# Mutating a nanobody against a UspA domain from Actinosynnema

The target is a UspA domain-containing protein from Actinosynnema, a member of the universal stress protein family. The site is an arginine-rich helix and the strand beside it, with small hydrophobic patches between the charges.

Target sequence: MNIGAIVVGVDGSERCRKALAWAMDEAVAQGRPLHVVNAWELCDEGERVSRARSVALVERLLRQVCDGRDVVPEVVRHSVRGCASEVLSRRARGQAMLVLGEEGKVSASAPVVVAPAPRGPVD

Starting nanobody: QVQLVESGGGSVQAGGSLRLSCAASGSISDFLAVGWFRQAPGKEREGVAALYIYSDFTYYANSVKGRFTVSLDNAKNTVYLQMNSLKPEDTALYYCAAESLDSEGGRYFGGYDYWGQGTQVTVSA

A model of the two together, with the target as the first chain:
């Protein structure tokens, strides 16, 4: 039985960290896997280095967001070369949801959710 | 093919220090990451620290933050784990592991391709 994943697009921004946190909570609540996607472009040091930096970025975000959590979903990393809107649209195809940190030009067959800002610490 | 060899383990009293070494038979530049893991008797293996080769990101588990430091010596093809202010609860078998630069992707935190045999660290009260 294939169950659709929640897909979240990340870059290095605080908005994307918050979106990842929201998507992780939603994946737990729905009992779905979470696919964390970073679309990367070729840097001056070549494809191997460009991909490695994307993987490190995603790993850093995941460790930050998972810190202190008792329950996490099944998580799959995807570091994919290409334009963010096209990569995210393609990866969300047939999945339950695409979560973004901010509105963008992404057209997908799955529902697209712009994650609400999480509440900050109580003053 | 790629071999990782840990060394530097041993017995030390609480408050002491040890430095673990992980020597790689291949080039460190071919890895995405090198991590240190530990497993105490009767417990699950846990990640302790990780160094990402093409990034300035290093990871430390909360239980070791401020006490342990991971570092890389490219010339010696070796990753180090400096362990200071050791506590009895740090007693474990410590493993070095590496994720290949050519890995296609991975499950959550755990896609390391190469593992060492482990080196024992024992911290007495």
């Amino acid at each position: 039985m294939n169950i659709g994943a929640i897909v979240v697009g990340v870059d290095g921004s605080e908005r994307c960290r918050k979106a990842l946190a929201w998507a992780m909570d939603e994946a737990v609540a729905q009992g779905r896997p979470l696919h964390v996607v970073n679309a990367w472009e070729l840097c001056d040091e070549g494809e191997r280095v460009s991909r490695a930096r994307s993987v490190a970025l995603v790993e850093r975000l995941l460790r930050q967001v998972c810190d202190g959590r008792d329950v996490v979903p099944e998580v799959v990393r995807h570091s994919v070369r290409g334009c963010a809107s096209e990569v995210l649209s393609r990866r969300a195809r047939g999945q339950a949801m695409l979560v973004l940190g901010e509105e963008g030009k992404v057209s997908a067959s799955a529902p697209v959710v712009v994650a609400p800002a999480p509440r900050g610490p109580v003053d | 093919q790629v071999q990782l060899v840990e060394s530097g383990g041993g017995s030390v009293q609480a408050g002491g220090s040890l430095r673990l070494s992980c020597a790689a038979s291949g080039s460190i530049s071919d890895f995405l990451a090198v991590g240190w893991f530990r497993q105490a008797p009767g417990k699950e293996r846990e990640g302790v620290a990780a160094l990402y080769i093409y990034s300035d990101f290093t990871y430390y588990a909360n239980s070791v933050k401020g006490r342990f430091t991971v570092s890389l010596d490219n010339a010696k093809n070796t990753v180090y784990l400096q362990m200071n202010s050791l506590k009895p609860e740090d007693t474990a078998l410590y493993y070095c592991a590496a994720e290949s630069l050519d890995s296609e992707g991975g499950r959550y935190f755990g896609g390391y391709d190469y593992w060492g045999q482990g080196t024992q660290v024992t911290v007495s009260a």

Numbering runs sequentially along each chain, with no antibody scheme. Every structure and outcome here is computed, and none has been checked by experiment.

At the start, the binder's CDR1 and CDR2 lie along the target helix, from R48 to R63, while CDR3 spans the helix and the strand around V75 and R77. Each candidate carries a binder mutation and is compared with the baseline, the best design so far.

## Y to L at position 59

The binder's Y59, in CDR2, rests against target R63. Relative to the baseline, leucine is predicted to be worse. The model cannot place this candidate with confidence, so there are no new contacts to read. An aromatic face suits an arginine, and a branched aliphatic group is probably a poor substitute.

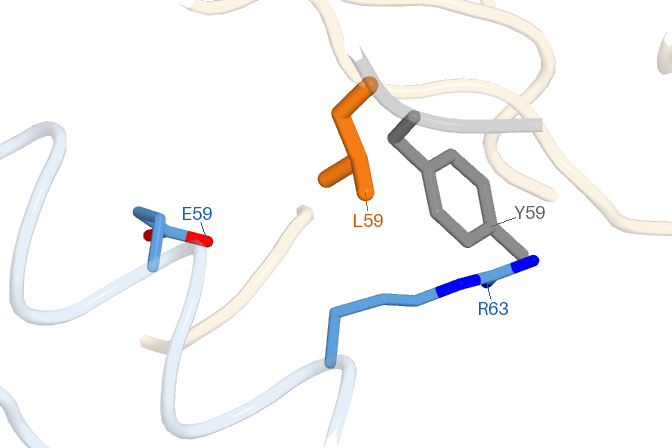
Y to L at position 59 near target E59 and R63, with the old side chain gray, the new one orange and target residues blue. In every panel, a dashed line is a polar contact in that particular model; some don't hold up in repeat predictions, and the text doesn't count them.

## Y to T at position 59

Threonine now replaces the same tyrosine beside target R63. With it in place, predicted engagement is far worse than the baseline's. No reliable pose emerges. Threonine keeps a hydroxyl, but presumably lacks the reach and flat surface to cover the arginine.

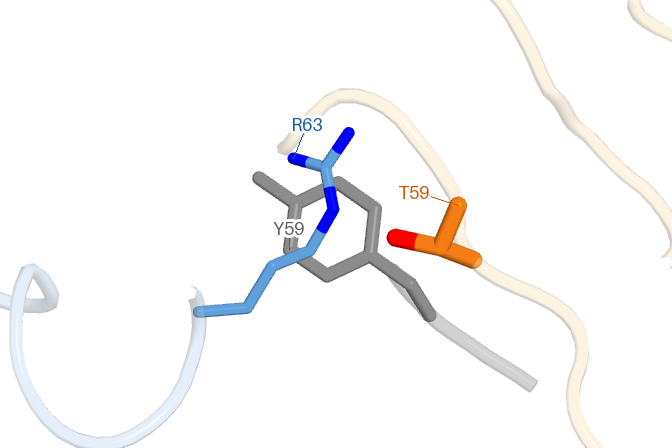
Y to T at position 59, with target R63.

## G to N at position 106

G106, in the binder's CDR3, makes a backbone-to-backbone hydrogen bond with target R77. The complex bearing asparagine is predicted to be tighter than the baseline's, and this mutation is carried forward.

N106 lies against target V76 and H78 and hydrogen bonds to H78. The backbone bond to R77 passes to binder R107, which gives up its salt bridge to target E74, while binder Y108 loses its contact with C66 and its backbone bond to V75. The loop has shifted along the strand, and the gain plausibly comes from an amide reaching surface that glycine cannot.

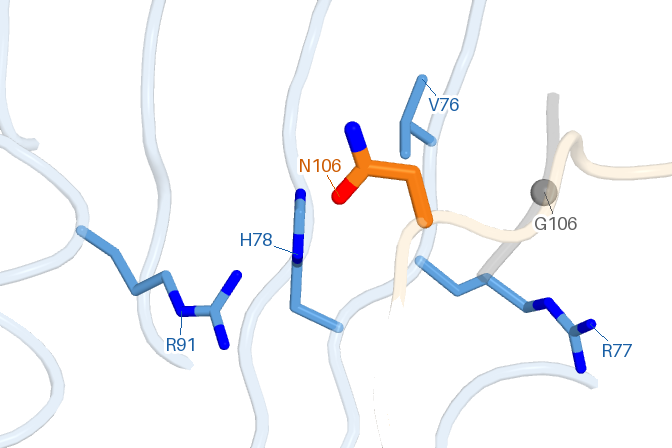
G to N at position 106, the old binder laid onto the new pose, with target V76, R77, H78 and R91.

## E to D at position 99

The binder's E99, in CDR3, forms a salt bridge with target R77, close to the like-charged target E59. Aspartate comes out far worse than the baseline in the prediction, with no dependable pose. The charge is unchanged, so reach is the likely problem: one methylene less may leave the carboxylate short of R77.

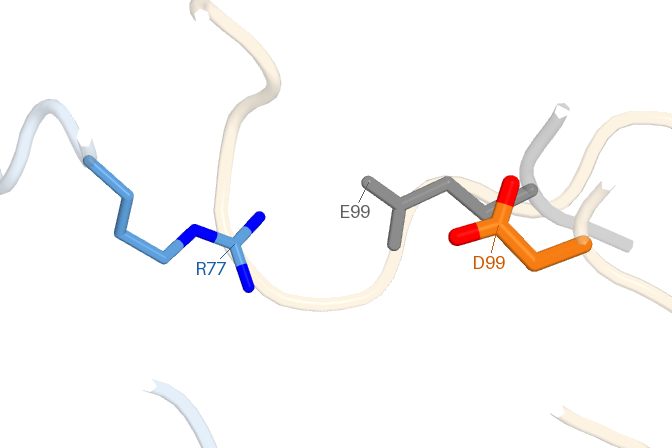
E to D at position 99, with target R77.

## L to W at position 32

L32, in the binder's CDR1, sits on target A52 and V55. With tryptophan there, the target is expected to be engaged far less well than by the baseline. The model settles on no arrangement. An indole is probably too bulky for this close approach to the helix.

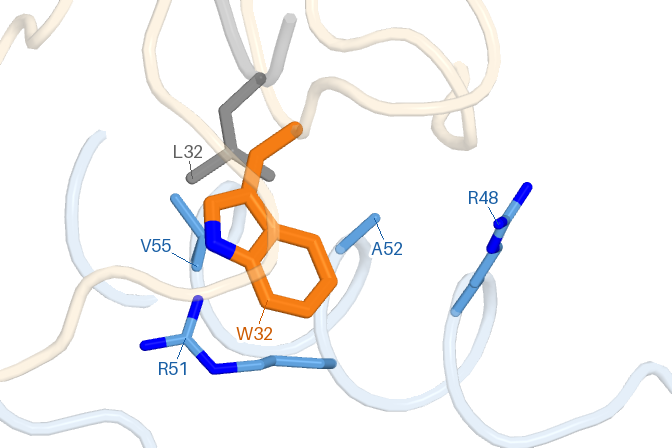
L to W at position 32, with target R48, R51, A52 and V55.

## Y to A at position 59

This mutation trims the binder tyrosine that covers target R63 to a methyl group. The complex is predicted to be far looser than with the baseline, and its pose is uncertain. Taken with leucine and threonine, this suggests that the position needs a large, probably aromatic, surface.

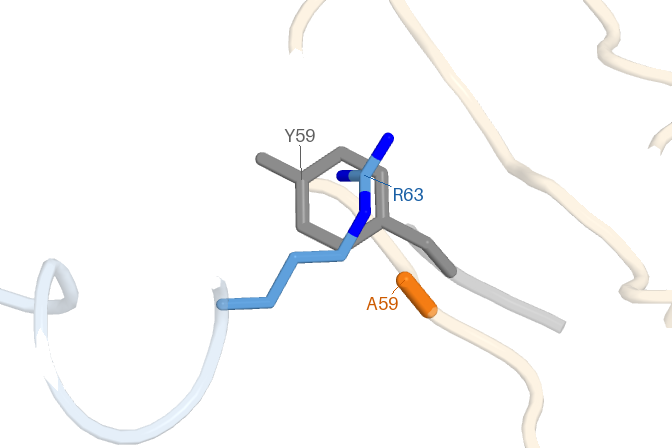
Y to A at position 59, with target R63.

## R to N at position 107

The binder's R107 bonds backbone to backbone with target R77 and packs against it, bringing like charges together. Asparagine is computed to be equivalent to the baseline, which stays. The backbone bond survives, while both the packing and the charge apposition disappear. Either those effects cancel or the main chain does most of the work.

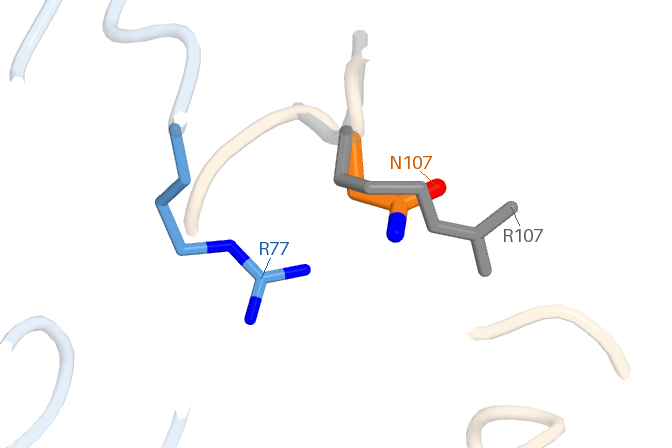
R to N at position 107, with target R77.

## L to I at position 32

Here the binder leucine on target A52 and V55 becomes its isomer. With isoleucine in place, predicted engagement is better than the baseline's, and the mutation joins N106 in the new baseline.

I32 touches the same residues. Nearby, binder Y54 gains a backbone hydrogen bond to target R53, and binder F57 picks up packing on target E59. A compact, beta-branched side chain may let the neighbouring loop seat better, whereas tryptophan would crowd it.

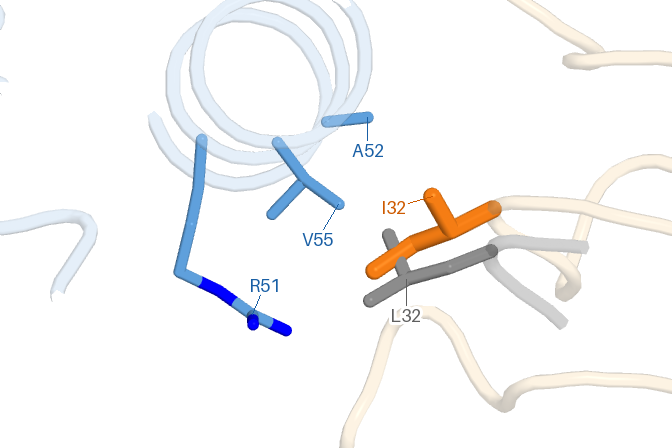
L to I at position 32, with target R51, A52 and V55.

## F to N at position 57

F57, in the binder's CDR2, lies across target E59, R60 and R63. The complex bearing asparagine is expected to be much looser than the baseline's, and cannot be modelled confidently. A small amide probably cannot replace a ring spread over the aliphatic stems of these charged residues.

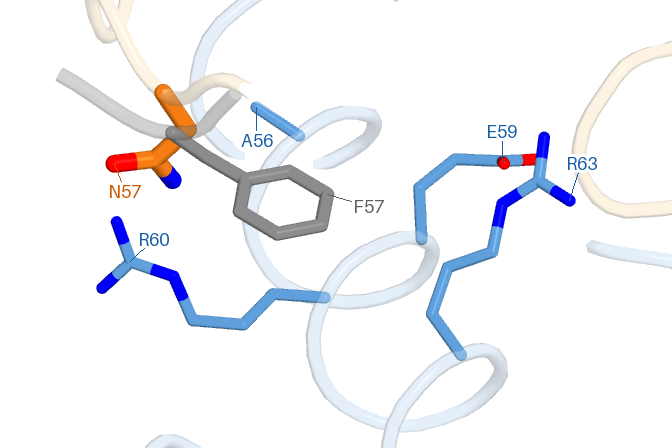
F to N at position 57, the variant laid onto the earlier design's pose, with target A56, E59, R60 and R63.

## N to T at position 106

In the current baseline, binder N106 contacts target V76 and H78 and hydrogen bonds to H78 and R91. Against that baseline, threonine is predicted to be far worse.

T106 packs against target R77 and takes the backbone bond back from binder R107, recalling the glycine arrangement. Binder Y108 moves onto target L62, R63 and C66, and binder D102 loses its salt bridge to target R48. Threonine seems unable to reproduce the amide's reach toward H78, and its branching may disturb the loop.

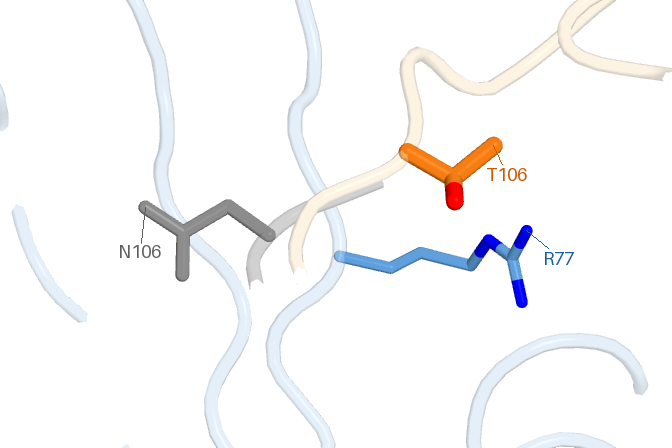
N to T at position 106, the old binder laid onto the new pose, with target R77.

## D to Q at position 56

The binder's D56, in CDR2, forms a salt bridge with target R60. With glutamine in place, modelled engagement falls far below the baseline's, and no trustworthy pose is found. Glutamine is longer and neutral, so either lost charge or altered loop geometry could be responsible.

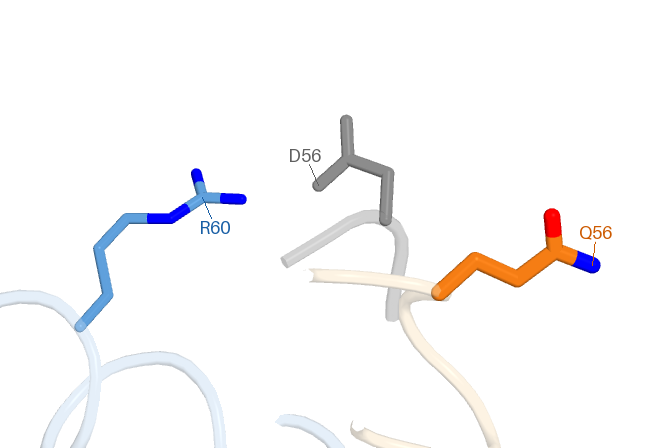
D to Q at position 56, the variant laid onto the earlier design's pose, with target R60.

## D to A at position 56

Alanine now replaces the aspartate paired with target R60. The predicted complex is far looser than with the baseline, again without a well-defined pose. Since a small and a long neutral residue both fare badly, the carboxylate itself probably matters.

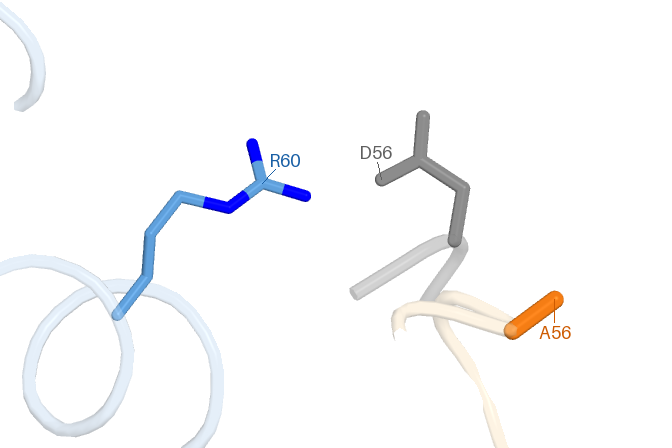
D to A at position 56, the variant laid onto the earlier design's pose, with target R60.

## Y to F at position 108

The binder's Y108, in CDR3, rests on target E74 and V76. Phenylalanine is predicted to be on a par with the baseline, and tyrosine is retained.

The contacts nevertheless change considerably. F108 settles among target E59, L62, R63, C66 and V75, bonding backbone to backbone with V75. Binder N106 trades its bonds to H78 and R91 for a backbone bond to R77. Burying the ring may compensate for those losses, so CDR3 appears to have alternative fits of similar quality.

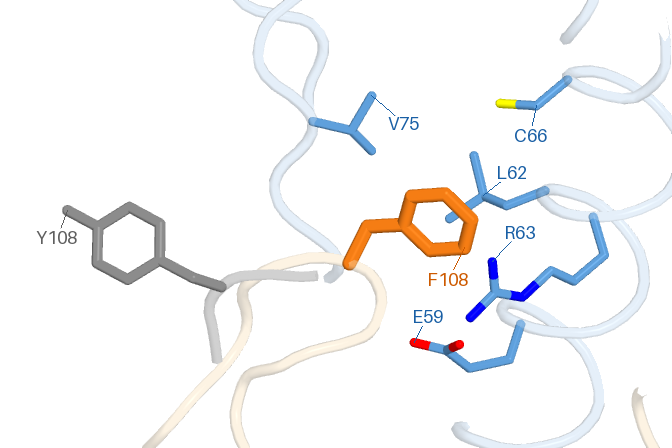
Y to F at position 108, the old binder laid onto the new pose, with target E59, L62, R63, C66 and V75.

## Y to F at position 112

Y112, also in the binder's CDR3, only grazes target R63. With phenylalanine there, the target is predicted to be engaged far worse than by the baseline.

F112 has no persistent target contact, binder Y52 loses its hydrogen bond to target E59, and binder Y108 leaves target E74. The tyrosine's own contact hardly explains so large a loss, though its hydroxyl may help organize the surrounding side chains.

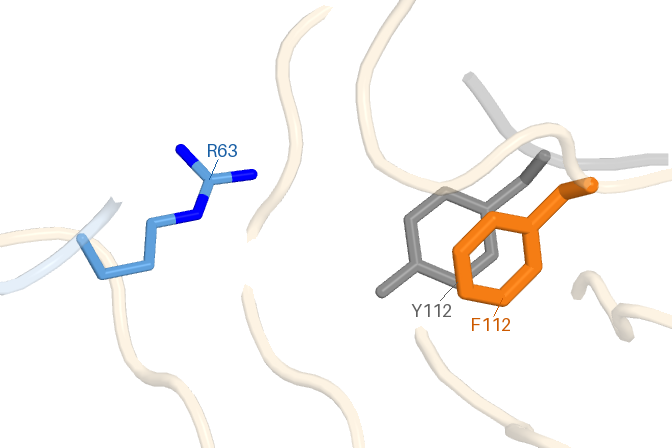
Y to F at position 112, with target R63.

## F to W at position 57

This mutation enlarges the binder ring lying on target E59, R60 and R63. The complex is expected to be about as tight as the baseline's, so phenylalanine stays.

W57 covers the same residues, but binder D56 loses its salt bridge to R60. The larger ring may offset that loss, or D56 may matter partly for the shape of CDR2. Compared with asparagine, the result points to a need for an aromatic surface.

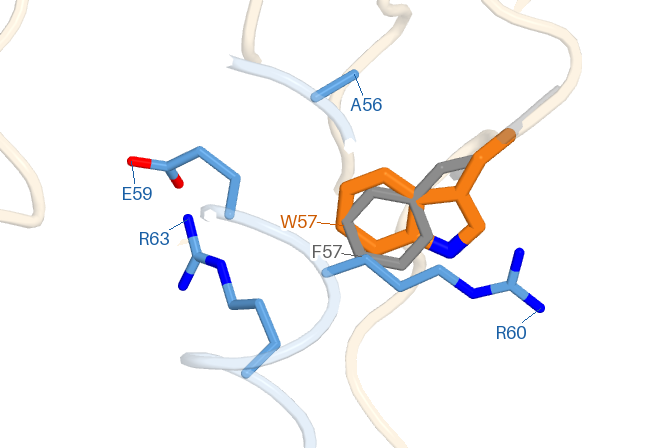
F to W at position 57, with target A56, E59, R60 and R63.

## R to Q at position 107

Glutamine replaces the binder arginine that lies against target R77 and bonds to its backbone. The prediction puts this candidate level with the baseline, which is unchanged. Q107 keeps the backbone bond and the packing, while binder N106 loses its hydrogen bond to target R91. As with asparagine, the main chain seems to count for more than the charge.

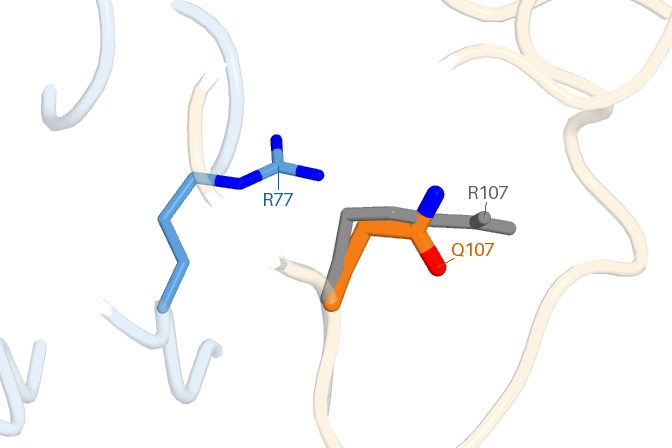
R to Q at position 107, with target R77.

## The resulting design

The best design carries G to N at position 106 and L to I at position 32. It is predicted to bind far better than the starting nanobody, with moderate confidence in the modelled interface.

Final nanobody: QVQLVESGGGSVQAGGSLRLSCAASGSISDFIAVGWFRQAPGKEREGVAALYIYSDFTYYANSVKGRFTVSLDNAKNTVYLQMNSLKPEDTALYYCAAESLDSEGNRYFGGYDYWGQGTQVTVSA

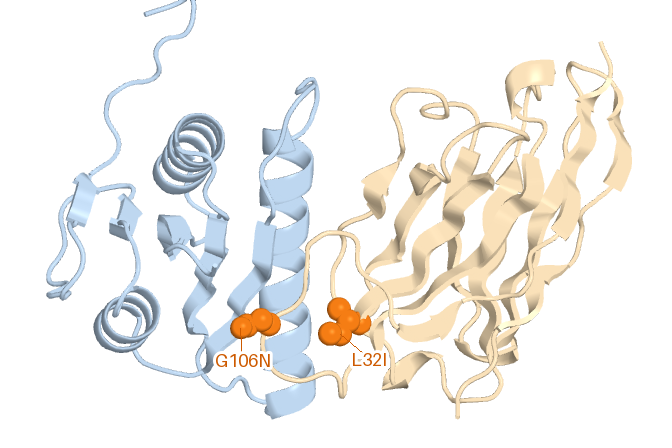
The whole final complex, with the target pale blue, the binder pale orange and side chains that differ from the start as orange spheres.

## What this target wants

Along the helix, the predictions favor a compact hydrophobe, best isoleucine, at binder position 32 over target A52 and V55. Around target R60 and R63 they favor aromatics: phenylalanine or tryptophan at binder position 57 and tyrosine at 59. Acids should meet the arginines, with aspartate at 56 for target R60 and the longer glutamate at 99 for target R77. Binder D30, Y52, Y54, L101, D102 and F109 also contribute contacts, though their side chains are untested.

At the strand, the predictions favor backbone pairing and asparagine at binder position 106, directed toward target H78. Position 107 accepts arginine, asparagine or glutamine, and 108 accepts tyrosine or phenylalanine.

The changes they disfavor in the binder are bulk at 32, loss of the ring at 57 or 59, a neutral residue at 56, a shorter acid at 99, threonine at 106, and removal of the hydroxyl from Y112, despite how little that residue touches the target.